A tryptophan on a helix, with small alanines and a lysine further along it, is the landmark of this site on the Activator of Hsp90 ATPase AHSA1-like N-terminal domain-containing protein from Capsaspora owczarzaki.

The target: MLRHDVQVAKQPRRGTRTEHERDVSAWATARLKAVLAALKHEDERVKIRVASVTTVEGEANIVFPRGKKRAGYEFAAKVKVEVTPAGASSAATGTLEFPYICDDVSNHAYEIKLVFADKAAQALLDDYRSVFLDAVRTQFYDELMLQ

The starting binder, a nanobody: QVQLVESGGGLVQAGGSLRLSCAASGNINIIESMGWYRQTPGSQRELVATIDDFVNLNAGNTNYVDSVKGRFTISGDNAKNTVYLQMSSLKPEDTAVYYCNLKAFLRYGIDLYEYWGQGTQVTVSS

Predicted complex (target, then binder):
């Protein structure tokens, strides 16, 4: 058996040790990348998938002012997306950007920007913004709050 | 409990090829990186090849030590939590114990943990 379950060393440390603050930027960055990289959707109109995550940049911390948990976070993310309309022989590729995934955005309604050369594919993808928003809210933000 | 299962080592003549594989299992949430290191007696363990940003394989985040560039190719399958090292044009100086390395976040918590395989011997005869 070629196994080792040995905790030898931690690469990034837990966040800065202050009375009410924990830096979770390494985890949050990795989580957001994983959430975005796994995004896909298929129905009778379209197949949508993230081909790659081009950037995820930002910071996150958990604070407990007066014992009440809060997350502070600010991220920008960019992904390459492939859109295949029903019946099409090939995918259209373009960029989906979250310029501002931040704790100050009301109702987690993060802005999304789309840039495709194929404007019909862009318009089709625009009907599916909720696929991306729901994933970030439920798989990134909700998970961050569980930390 | 994280487990690393390595395979593919052995004895081969110079100029030959071997393919190593390493599969990770257990309570893993996110794999940050996987890769291969090697060690000869009397020396420190050294990097051979890694894939950083393992969830994002199409981004081309691979690193190689100079002595294996052009001869070794690292690749991954994130659905199987598995990394491969294709070793070609093998030389006697490639003889070493090869260790799988995993850096990952576990299912609960925010800490990044590092794990090592038990190692597999690669011997290249002249």
């Amino acid at each position: 058996m070629l196994r080792h379950d040995v905790q030898v060393a931690k690469q990034p440390r837990r966040g800065t040790r202050t009375e009410h603050e924990r830096d979770v930027s390494a985890w949050a960055t990795a989580r957001l990348k994983a959430v975005l990289a796994a995004l896909k959707h298929e129905d009778e109109r379209v197949k949508i998938r993230v081909a790659s995550v081009t950037t995820v940049e930002g910071e996150a911390n958990i604070v407990f002012p007066r014992g009440k948990k809060r997350a502070g976070y600010e991220f920008a993310a960019k992904v390459k997306v492939e859109v295949t309309p029903a019946g099409a022989s090939s995918a259209a590729t373009g960029t989906l950007e979250f310029p501002y995934i931040c704790d100050d955005v009301s109702n987690h309604a993060y802005e999304i920007k789309l840039v495709f050369a194929d404007k019909a594919a862009q318009a089709l993808l625009d009907d599916y913004r909720s696929v991306f928003l729901d994933a970030v809210r439920t798989q990134f933000y909700d998970e961050l709050m569980l930390q | 409990q994280v487990q690393l299962v390595e395979s593919g080592g052995g004895l081969v003549q110079a100029g030959g090829s071997l393919r190593l594989s390493c599969a990770a299992s257990g309570n893993i949430n996110i794999i940050e990186s996987m890769g291969w290191y090697r060690q000869t007696p009397g020396s420190q363990r050294e990097l051979v090849a890694t894939i950083d940003d393992f969830v994002n394989l199409n981004a081309g985040n691979t690193n190689y030590v100079d002595s294996v560039k052009g001869r070794f190719t690292i690749s991954g399958d994130n659905a199987k939590n598995t990394v491969y090292l294709q070793m070609s044009s093998l030389k006697p100086e490639d003889t070493a114990v090869y260790y799988c390395n995993l850096k990952a976040f576990l299912r609960y918590g925010i800490d990044l943990y590092e794990y090592w395989g038990q190692g597999t011997q690669v011997t290249v005869s002249s």

Every structure and verdict on binding here comes from computation, not experiment. Numbering is sequential along each chain, with no antibody scheme, and mutations are always in the binder. Each candidate is compared with the parent, the best design so far.

What do Ile30Thr and Phe105Arg do? They make the candidate far inferior by the score. In the parent, Ile30 of CDR1 rests on target Ala30 and Arg31, while Phe105 of CDR3 covers target Ala26, Trp27 and Ala30. The candidate cannot be placed reliably. Polar side chains probably suit this largely nonpolar surface poorly, though neither mutation is tested alone.

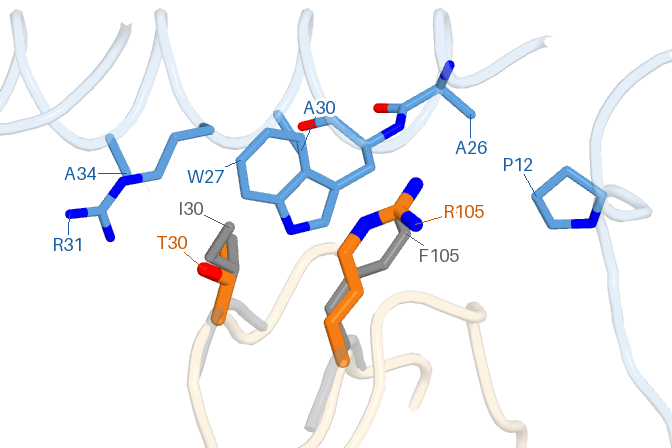
Ile30Thr and Phe105Arg overlaid on the parent's pose, with old side chains gray, new ones orange, and target residues, including Trp27, Ala30 and Arg31, blue. Each close-up shows one of several predicted models, with close polar atoms joined by dashes; the text counts only contacts that most of the models share.

How does Tyr108Glu fare? It is superior by the score and is carried forward. Neither side chain at this CDR3 position keeps steady contact with the target. The pose shifts, and binder Asp111 loses its salt bridge to target Lys10, so the contacts do not explain the gain.

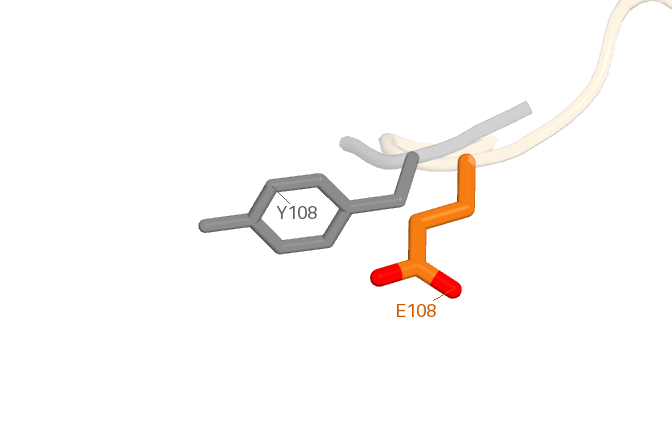
Tyr108Glu, with no target residue near enough to draw.

What about Glu32Met with Asn56Met? By the score, this pair is far inferior. The parent's Glu32, in CDR1, only grazes target Ala30, while Asn56, in CDR2, lies against target Val53 and hydrogen-bonds to its backbone. Methionine removes a charge at one position and an amide at the other, but without a dependable pose the cause stays open.

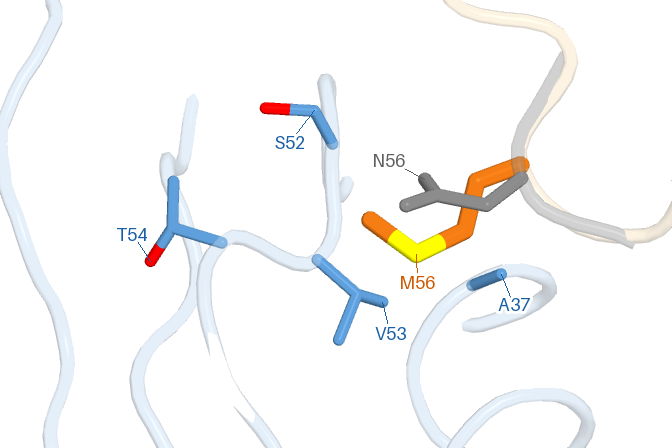
Asn56Met overlaid on the parent's pose, near target Ala37, Ser52, Val53 and Thr54.

Where do Asn29Ser and Ile110Val lead? To a candidate superior by the score, which becomes the parent. Binder Asn29, by now only brushing target Trp27 and Arg31, gives way to a serine that brushes just Arg31. In CDR3, Val110 sits against target Val24, Trp27 and Gln147, as isoleucine does. The smaller side chains may let the binder settle differently, but neither can take the credit alone.

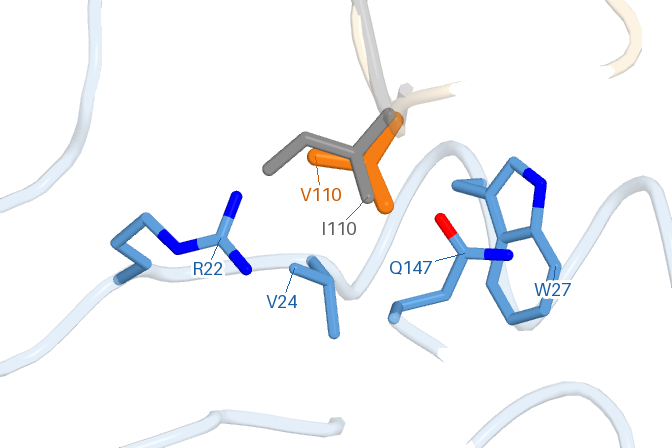
Ile110Val, with the old binder overlaid on the new pose, beside target Arg22, Val24, Trp27 and Gln147.

What happens with Glu32Thr alone? The result is far inferior by the score. Both side chains merely skim target Ala30, yet the pose moves and binder Asp53 stops nestling against target Lys33. Glu32 may help position the loops despite its slight contact.

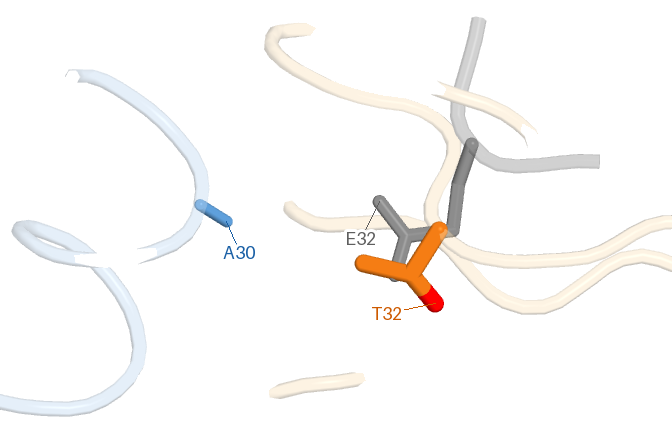
Glu32Thr beside target Ala30.

How do Leu112Trp, Tyr113Gly and Tyr115Ile compare with the parent? Together they are far inferior by the score. Binder Leu112 leans on target Gln11 and Tyr113 grazes target Lys10, whereas none of the three new residues holds a contact. Binder Ile30 newly reaches target Trp27, without making up the difference. Glycine might loosen CDR3, but its effect is not isolated.

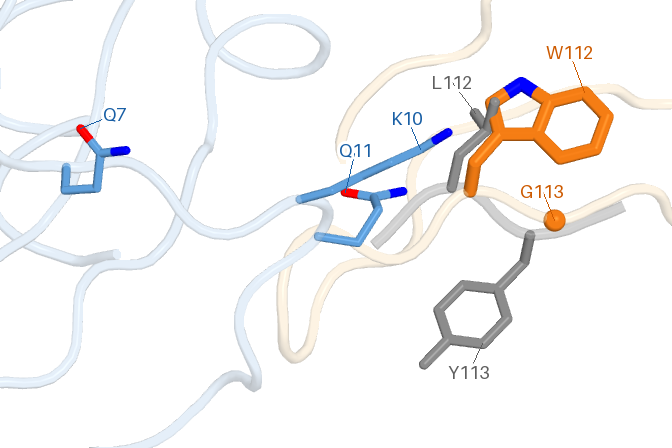
Leu112Trp and Tyr113Gly near target Gln7, Lys10 and Gln11.

And Leu112His by itself? It is inferior by the score. Histidine gives up leucine's contact with target Gln11, and binder Asp53 again loses its close fit against target Lys33. The cost may lie in the shifted pose as much as in the local loss.

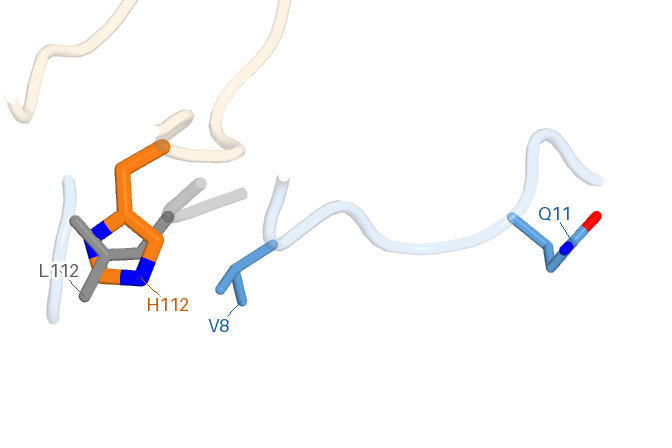
Leu112His near target Val8 and Gln11.

What does Asn56Tyr bring? A candidate far inferior by the score. Tyrosine spreads over target Lys33, Ala37 and Val53 but lacks asparagine's hydrogen bond to the backbone. Meanwhile, binder Asp53 and Val55 both lose their packing against Lys33, suggesting that the bulky ring displaces its CDR2 neighbours.

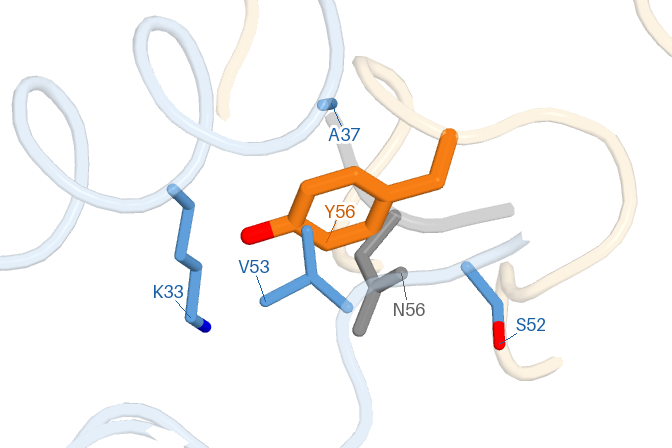
Asn56Tyr among target Lys33, Ala37, Ser52 and Val53.

How does the trio Val55Ile, Gly109Asp and Glu114Asp do? It proves inferior by the score. Ile55 adds target Ala30 to valine's contacts with Lys33 and Ala34. Asp109, like glycine, hardly meets target Trp27 and Gln147, and Asp114 trades faint contacts with target Gln7 and Val8 for Ala9 and Lys10. Binder Asp53 no longer presses on target Lys33, which may outweigh the added contact.

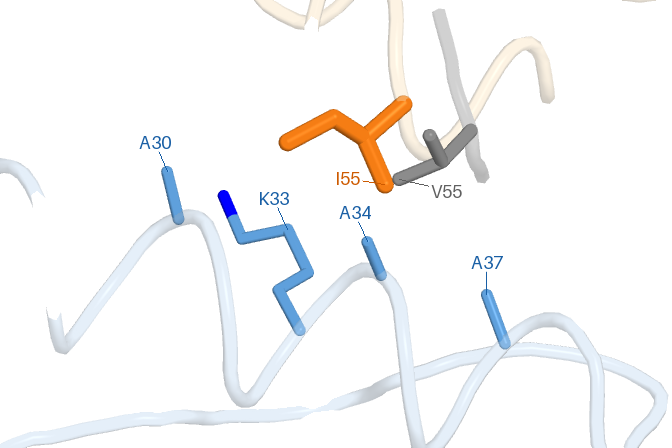
Val55Ile facing target Ala30, Lys33, Ala34 and Ala37.

What comes of Tyr113Phe and Tyr115His? The candidate is about level by the score, and the parent stays. Position 113 loses a glancing contact with target Lys10, and position 115 has no steady partner before or after. Neither tyrosine's hydroxyl appears important.

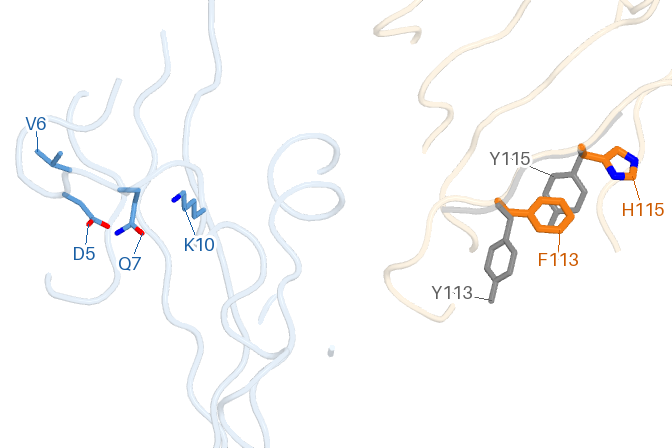
Tyr113Phe and Tyr115His near target Asp5, Val6, Gln7 and Lys10.

What is the effect of Asn56Gly with Asn58Phe? This pair is inferior by the score. The parent's two CDR2 asparagines hydrogen-bond to the target backbone at Val53 and Ala51, and both bonds disappear. Phe58 lies across target Lys33, Val53, Thr54 and Thr55, and binder Leu57 reaches target Ala37, but Gly56 makes only faint contact. The new packing apparently does not repay what is lost.

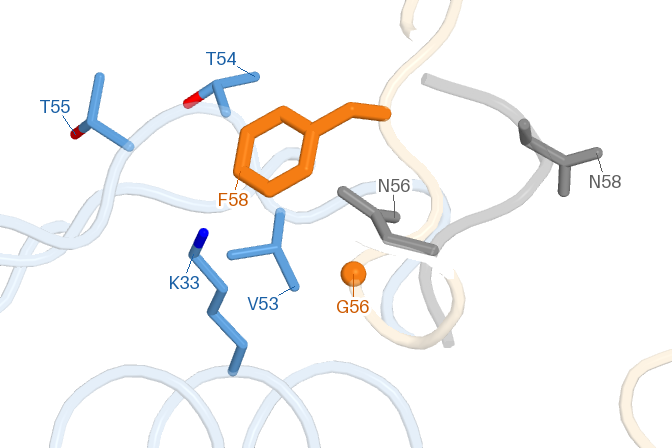
Asn56Gly and Asn58Phe, with the old binder overlaid on the new pose, by target Lys33, Val53, Thr54 and Thr55.

What if Val55Ile comes with Asn58Tyr and Phe105Leu? The score rates this far inferior. No trustworthy pose emerges. The mutations enlarge a residue facing target Lys33 and Ala34, remove the amide bonded to target Ala51, and take the aromatic ring off target Trp27. Both candidates that replace Phe105 lack a reliable pose, which hints that its ring matters without proving it.

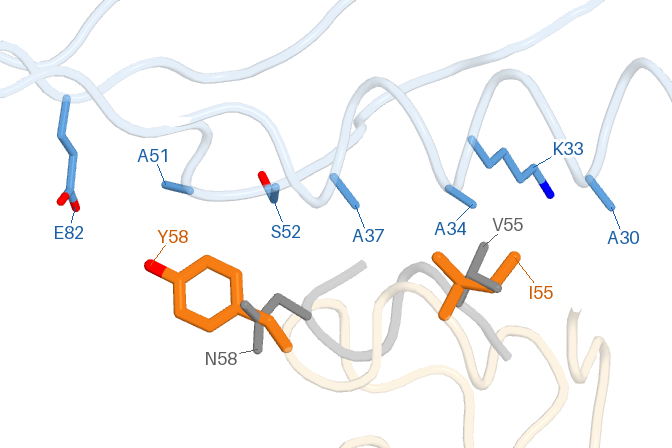
Val55Ile and Asn58Tyr with target residues including Lys33, Ala34 and Ala51.

Where do Asp111Glu, Leu112Trp and Tyr113Asn stand? By the score, they are inferior to the parent. There, binder Asp111 has regained its salt bridge with target Lys10; the longer glutamate pairs with target Arg13 instead. Trp112 keeps the contact with target Gln11, while Asn113 loses a light touch on Lys10. These contacts point to no single cause.

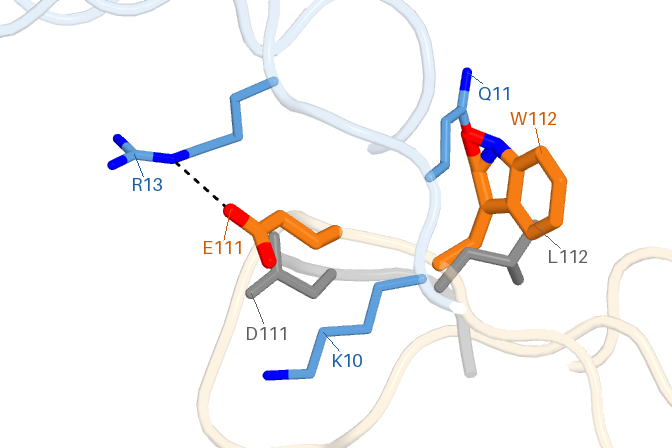
Asp111Glu and Leu112Trp beside target Lys10, Gln11 and Arg13.

How about Asp53Leu with Tyr115Trp? The combination is far inferior by the score. Leucine cannot form aspartate's salt bridge to target Lys33, and the candidate finds no convincing placement. Since binder Tyr115 has no steady contact in the parent, the lost charge is the likelier cause, though the tryptophan may contribute.

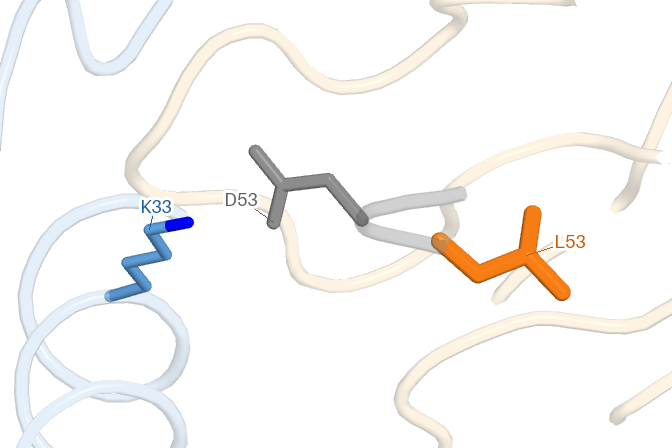
Asp53Leu overlaid on the parent's pose, next to target Lys33.

What do Asn56Leu, Val110Phe and Leu112Glu yield? A candidate superior by the score, so all three are kept. Phe110 retains valine's contacts with target Val24, Trp27 and Gln147 and extends to Arg22, Ile62 and Leu144, plausibly filling a mostly hydrophobic pocket. Leu56 rests on target Lys33 and Val53 without the hydrogen bond, and Glu112 leaves target Gln11 to graze Val6.

As the pose shifts, the backbone of binder Gly109 hydrogen-bonds to target Gln147, binder Asp111 forms a salt bridge with target Arg22, and binder Asn58 loses its bond to target Ala51. Phe110 is a tempting explanation, but no candidate isolates it.

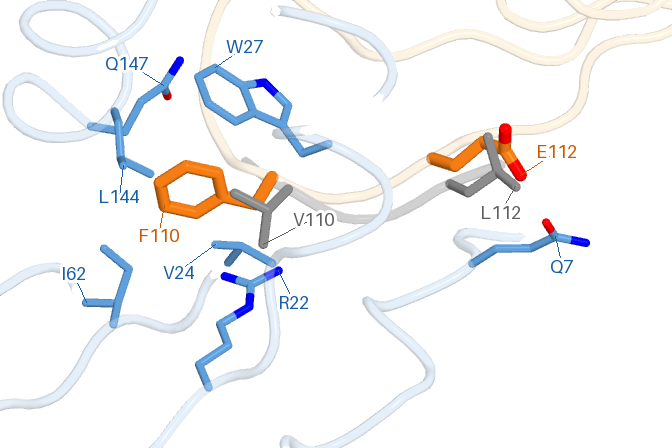
Val110Phe and Leu112Glu with target residues including Arg22, Val24, Trp27, Ile62 and Leu144.

This candidate is the best overall, carrying Asn29Ser, Asn56Leu, Tyr108Glu, Ile110Phe (by way of valine) and Leu112Glu. It is far superior to the start by the score, and its interface is predicted with confidence.

Its sequence: QVQLVESGGGLVQAGGSLRLSCAASGNISIIESMGWYRQTPGSQRELVATIDDFVLLNAGNTNYVDSVKGRFTISGDNAKNTVYLQMSSLKPEDTAVYYCNLKAFLREGFDEYEYWGQGTQVTVSS

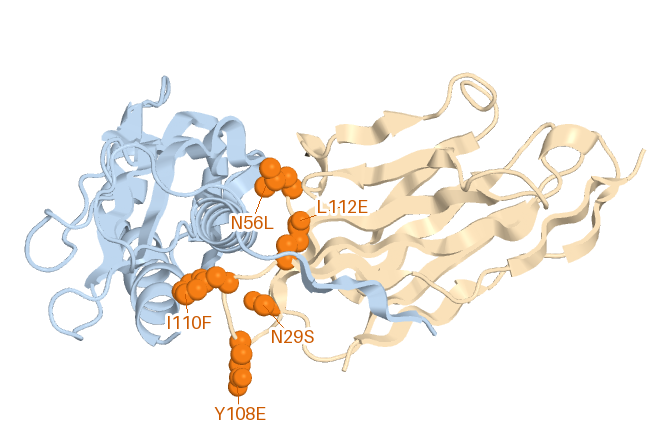
The final complex, with the target pale blue, the binder pale orange and side chains that differ from the start as orange spheres.

The predictions favor nonpolar cover around target Trp27: binder Ile30 and Phe105 along the helix, and Phe110 reaching toward target Ile62 and Leu144. They favor acidic side chains at binder positions 53 and 111, paired with target Lys33 and Arg22, and keep Gly109 with its backbone bonded to target Gln147. In CDR2, moderately sized Val55 and Leu56 suit the surface around target Lys33, and the asparagines' hydrogen bonds appear dispensable in that setting. Glutamate is favored at binder positions 32 and 108 despite little or no contact.

The predictions disfavor threonine at binder position 32, tyrosine at 56 and histidine at 112, each tested alone. Less certainly, they argue against replacing the binder's Asp53 or Phe105.